Client: The target is UPF0250 protein CMP95_11285, from Gammaproteobacteria.

Target sequence: MNNRIPLENLKIQFPCEYPIKVIGTTSPKFFMTVMQILLKYDPSLSLAKTSERMSREGKYTSITFQFFAQGEQQLKSMFAELKNCSMVRLVL

Starting binder: DNNVEDVFKELEHDPKTFKNPAQKIVIRALVKEIKKLLKVYRKKKKKGGKPKKEVEKEAEKKVDASFAKSTNLLMSLLFGQ

Predicted starting complex, target first:
Amino acid sequence: MNNRIPLENLKIQFPCEYPIKVIGTTSPKFFMTVMQILLKYDPSLSLAKTSERMSREGKYTSITFQFFAQGEQQLKSMFAELKNCSMVRLVL
Amino acid sequence: DNNVEDVFKELEHDPKTFKNPAQKIVIRALVKEIKKLLKVYRKKKKKGGKPKKEVEKEAEKKVDASFAKSTNLLMSLLFGQ
């Protein structure tokens, strides 16, 4: 078996801290909506593990979470739910 | 458009999120695409064939499409979809 497939270098080794970045249109509900989604998948997440930044003119808000990724299905489900959220424009 | 540029600068100036190789690949590709879209936007704004708001909305739609593609590309790299 060849162990040197390039895509294997991109795979996440679980468990790990994944610094997920969520960018969306600024609204009063944006942070709490995203936080509620993330807490479903990482109940250990706290405000101390988050940072929030607004664009200079306030149109976009960026939140970075130190998300504890325990497995591929957990992380994949979380990405899928964020992707379906209408306030969310970009998930990294 | 200052709002688009703000998102762009934030992505470039947060090197701590770049520790993941898949995130690096996607962010670098997105930055290149946004730079191209901003050049097109600025040319259309100078020519003035359409109202400034309409040109800005067209640029924002293309940026949003690039954002959606970037999320999908990242999931493909991480999960093999």

Consultant: All structures and binding outcomes here are computed predictions, not measurements.

Client: What does Q81N do, at the binder's C-terminus?

Consultant: The predicted effect is neutral, so the starting design remains the current lead. Q81 only grazes target K76, and the shorter asparagine has no lasting contact. Binder P21 gains a contact with target I5, without evident benefit.

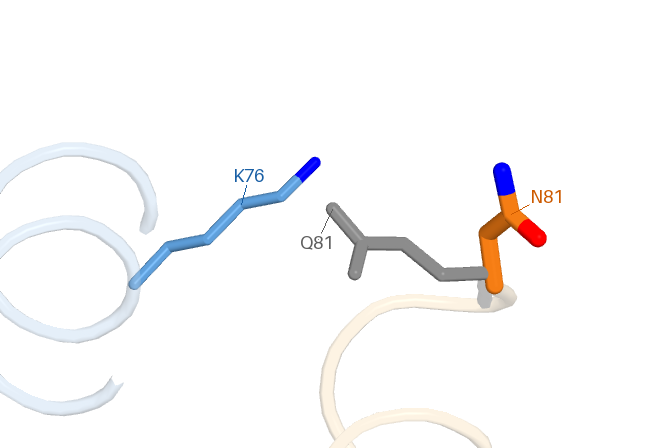
Q81N near target K76, with the old side chain in gray, the new one in orange and target residues in blue. Throughout, dashed lines are the polar contacts of just the one model drawn; the discussion ignores those that don't recur across predictions.

Client: And N72L, in the binder's third helix?

Consultant: It scores about level with the current lead and is not kept. Leucine trades a hydrogen bond to target K83 for packing against the same lysine. Binder F18 and N20 also meet target L92 and Y18, respectively, to no net advantage.

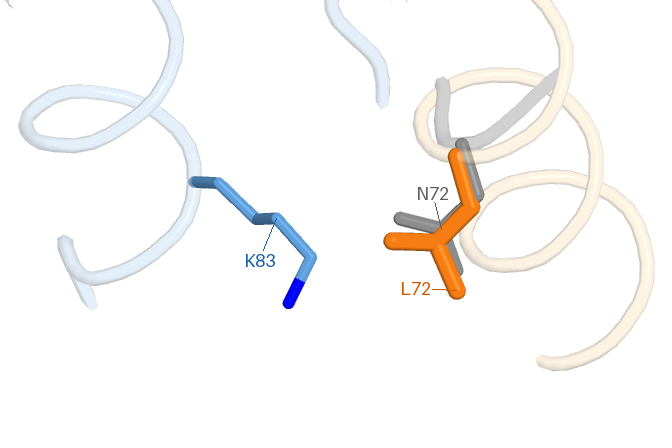
N72L beside target K83.

Client: What about F79Y, farther along that helix?

Consultant: The modelled interface deteriorates, so phenylalanine stays. Binder F79 nestles against E72, L75, K76 and F79 on a target helix. Tyrosine adds a hydrogen bond to the K76 backbone but loses the target's F79. Elsewhere, binder E10 loses its salt bridge to target K21, although some new packing appears, including E10 against target R53. The extra hydroxyl may shift the ring away from a valuable aromatic contact.

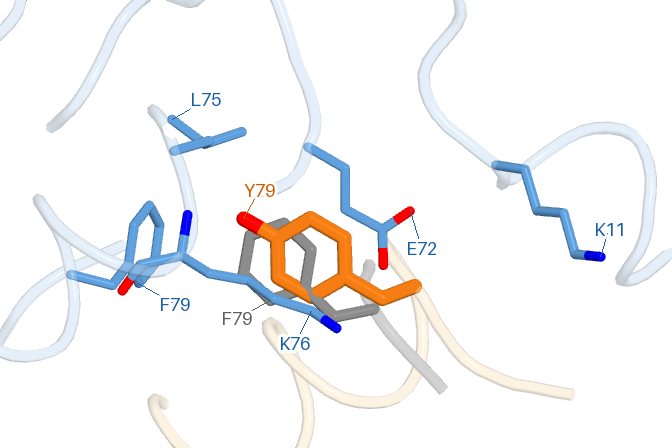
F79Y among target K11, E72, L75, K76 and F79.

Client: How does D64E, also in the third helix, fare?

Consultant: It is predicted to improve binding and becomes the current lead. Aspartate scarcely reaches target Y60 and R89. Glutamate lies against both, forming a hydrogen bond with Y60 and a salt bridge with R89. Since the charge is unchanged, the likely benefit is reach: an extra methylene brings the carboxylate to its partners.

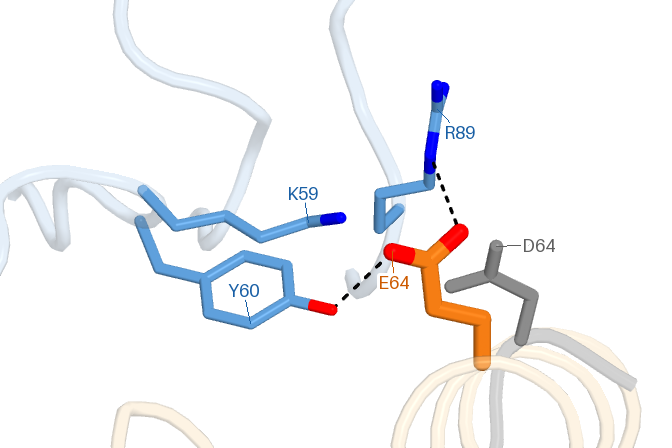
D64E with target K59, Y60 and R89.

Client: Suppose E56Y, in the third helix, is paired with Q81I?

Consultant: The modelled interface is no better or worse, and neither edit is retained. Tyrosine removes a negative charge near target E57 but finds no stable partner, while isoleucine only brushes target K76, where Q81 rests in the current lead. Binder N3 gains packing with target S55 and a hydrogen bond to the E57 backbone. Small gains and losses may cancel.

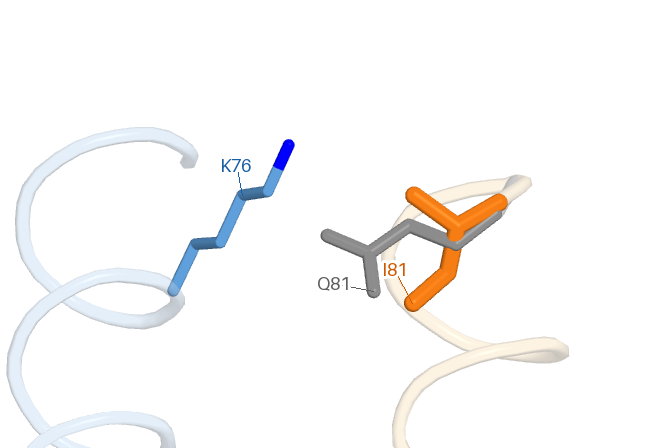
Q81I near target K76.

Client: What happens with N72V?

Consultant: Predicted binding is essentially unchanged, so the current lead stands. Valine cannot make asparagine's hydrogen bond to target K83 and hardly reaches that residue, suggesting the bond contributes little.

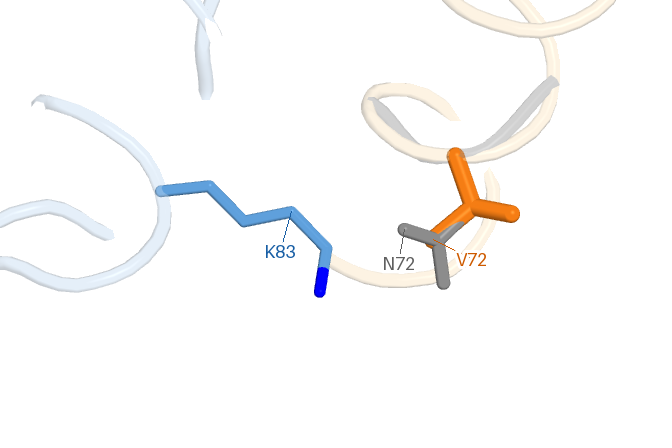
N72V beside target K83.

Client: And an aromatic ring there, N72Y?

Consultant: This variant also scores alongside the current lead and is set aside. Tyrosine makes only glancing contact with target K83, while binder N3 picks up target S55. With leucine, valine and tyrosine all comparable to asparagine, position 72 looks permissive.

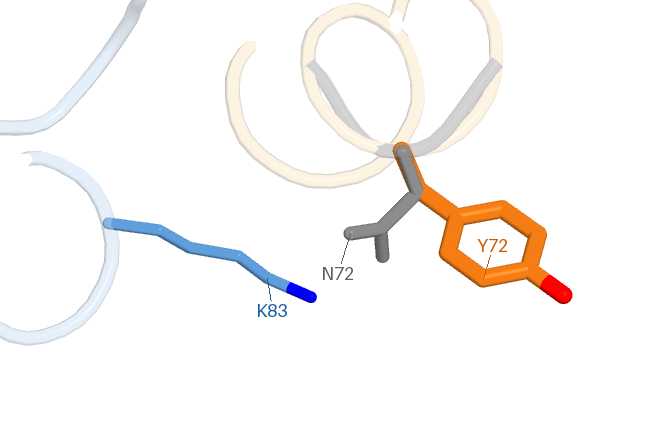
N72Y beside target K83.

Client: What about F8K in the first helix together with L37H in the second?

Consultant: The predicted effect is positive, and both edits enter the current lead. Neither position has a persistent target contact before or after. Binder N3 gains packing with target S55 and a hydrogen bond to the E57 backbone, but those also appear in the neutral E56Y and Q81I variant, so the contacts do not explain the gain. More polar side chains might suit these sites, though neither edit can be credited alone.

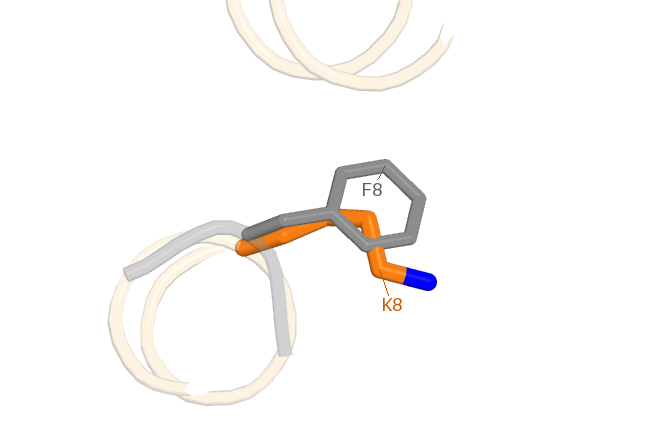
F8K, with no target residue near enough to be drawn.

Client: How does F67M, in the third helix, compare?

Consultant: It makes no appreciable predicted difference and is not adopted. Methionine sits against target R89 and L90 as phenylalanine does, so a flexible hydrophobic chain can apparently stand in for the ring. Binder N3 loses its hydrogen bond to the target E57 backbone without obvious cost.

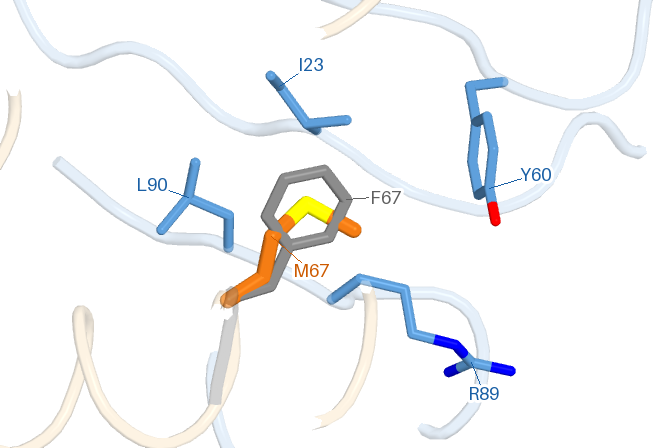
F67M with target I23, Y60, R89 and L90.

Client: What comes of Q23M, in the second helix, combined with F79Q?

Consultant: The variant scores far below the current lead and is dropped. It cannot be placed reliably on the target, so its contacts are unknown. In the current lead, Q23 hydrogen-bonds to target Y18 and the P19 backbone, while binder F79 covers the target helix around L75. Methionine lacks the amide for those bonds, and glutamine lacks the ring's broad nonpolar face. Either loss, or both, could be responsible.

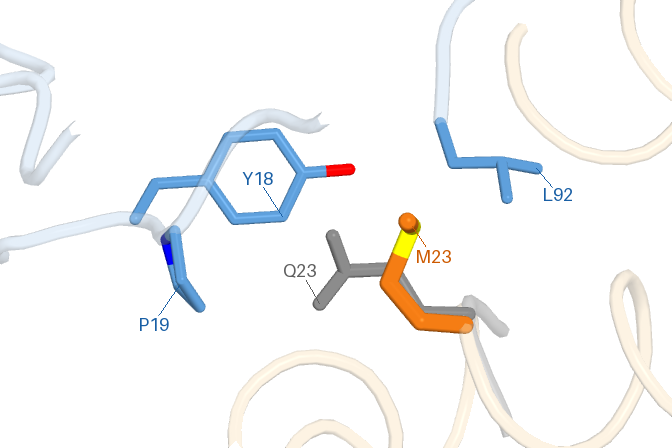
Q23M with target Y18, P19 and L92.

Client: And V31I, in the second helix?

Consultant: The modelled interface holds steady, and valine stays. Neither side chain engages the target consistently, so the added methylene seems to have nothing to offer the interface.

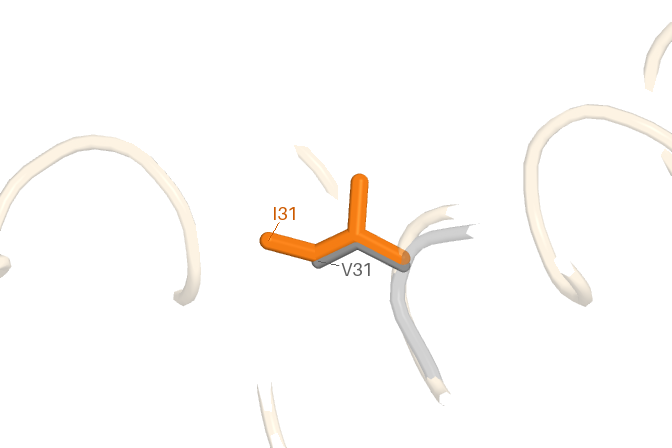
V31I, with no target residue within drawing range.

Client: What does P15A do in the first helix?

Consultant: The modelled interface improves, making this variant the current lead. Neither proline nor alanine maintains contact with the target. Near the start of the helix, however, binder N2 now lies against target R56 and hydrogen-bonds to it, and binder N3 bonds to the target G58 backbone. Proline constrains the backbone and lacks an amide hydrogen, so alanine may let the helix settle more favorably against that target loop.

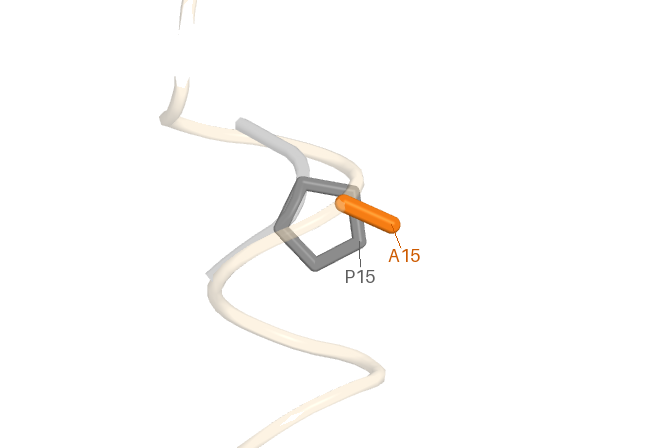
P15A, with no target residue close enough to show.

Client: How about L11Y in the first helix with P21V in the second?

Consultant: The pair is predicted to impair binding severely and is rejected. No dependable binding arrangement emerges. Beforehand, binder L11 lightly touches target I23, L90 and L92, and binder P21 skims target I5, N9 and L10. Tyrosine may be too bulky or polar for that hydrophobic patch, or valine may disturb the start of the second helix. Their effects cannot be separated.

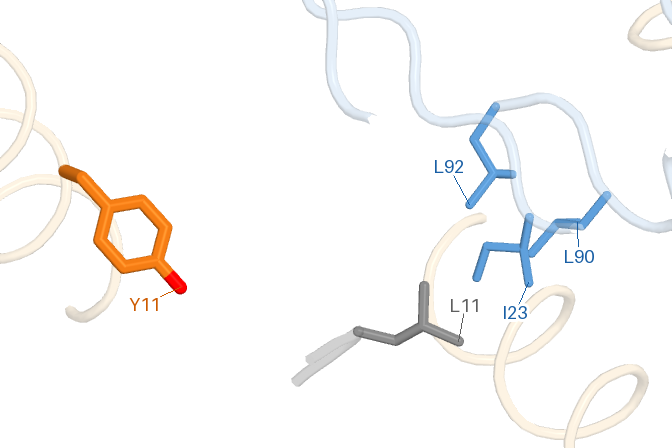
L11Y, with the variant overlaid on the earlier design's pose, near target I23, L90 and L92.

Client: What is the result of Q23W plus F67E?

Consultant: The predicted effect is strongly negative, and the current lead is unchanged. Tryptophan still touches target L92 but gives up Y18 and glutamine's hydrogen bonds to the P19 and L92 backbones. Binder E67 keeps contact with target R89 and L90 and adds a salt bridge to R89, while binder N2 loses its bonds to target R56 and E57. The missing hydrogen bonds, a charge beside nonpolar L90, or both may outweigh the new ion pair.

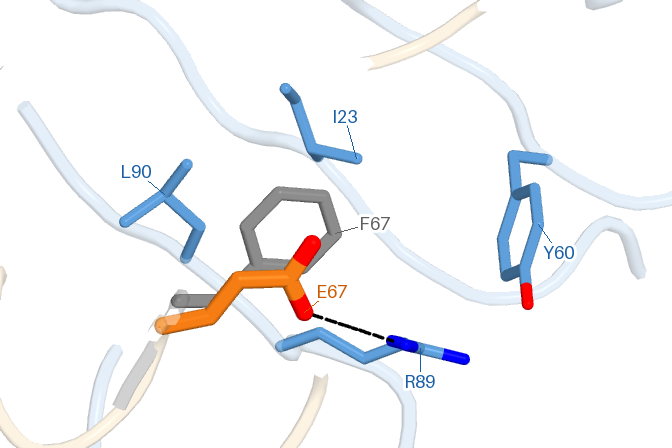
F67E with target I23, Y60, R89 and L90.

Client: And N2H, in the first helix, alongside P21Q?

Consultant: That scores roughly even with the current lead and is not carried forward. Histidine preserves the packing against target R56 and E57 and the hydrogen bond to R56, but not the one to E57. Binder Q21 remains at the fringe of target I5 and L10, and binder F67 gains contact with target Y60. Proline therefore seems dispensable at position 21, at least in this pairing.

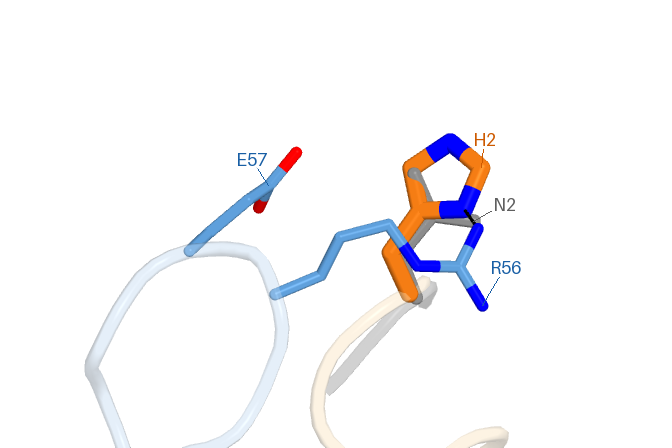
N2H beside target R56 and E57.

Client: What does Q23Y do on its own?

Consultant: It is predicted to impair binding, so glutamine stays. Tyrosine retains packing with target L92 but loses Y18 and the backbone hydrogen bonds to P19 and L92. Nearby contacts rearrange: binder F18 leaves target K21 and meets Y18, binder L78 loses Y18, and binder N20 and A22 reach target L10. This single edit suggests that glutamine's amide, both a donor and an acceptor, fits the site in a way a ring does not, consistent with both paired variants at this position.

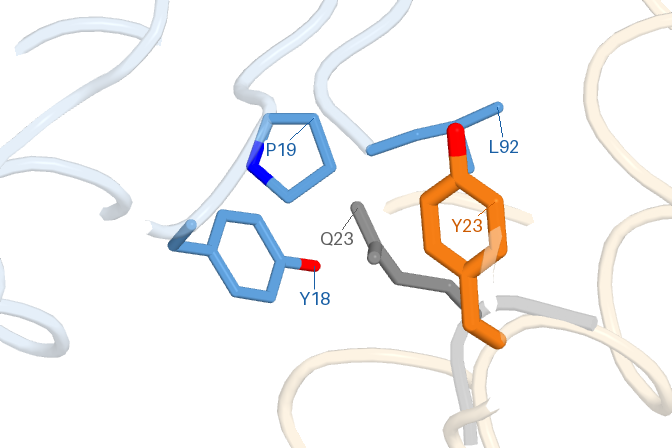
Q23Y with target Y18, P19 and L92.

Client: Which design ranks highest overall?

Consultant: The one carrying F8K, P15A, L37H and D64E. It scores far above the start, and its interface is predicted with confidence.

Its sequence: DNNVEDVKKELEHDAKTFKNPAQKIVIRALVKEIKKHLKVYRKKKKKGGKPKKEVEKEAEKKVEASFAKSTNLLMSLLFGQ

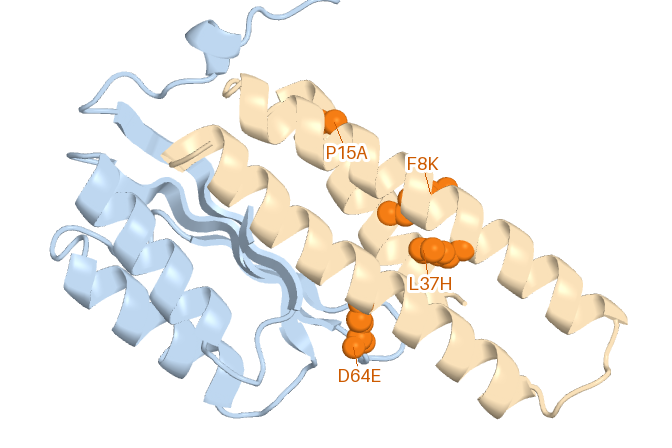
The whole final complex, with the target in pale blue, the binder in pale orange and side chains that differ from the start as orange spheres.

Client: So what does this target want from a binder?

Consultant: The predictions favor hydrophobic packing combined with well-placed polar groups. The clearest preferences are glutamine at binder position 23, bonding to target Y18 and the P19 and L92 backbones; phenylalanine at 79, against the target helix; and glutamate at 64, long enough to reach target Y60 and R89. At 67, either phenylalanine or methionine covers target R89 and L90.

Other modelled contacts are untested by edits. Binder I27, L30, L74, M75 and L78 provide a nonpolar surface for target F79, L90 and L92. Binder E10 and D14 pair with target K21, D6 with target R56, and E60 with target K59, while binder T71 bonds to the target V91 backbone.

Outside the direct contacts, the predictions favor alanine at binder position 15 and K8 together with H37, and they show little preference among the residues tried at 31, 72 and 81. They argue against tyrosine at 23 or 79, and strongly against the pairs Q23M with F79Q, Q23W with F67E, and L11Y with P21V. Above all, they favor preserving the binder's Q23 hydrogen bonds and F79 packing over trading them for a new polar contact.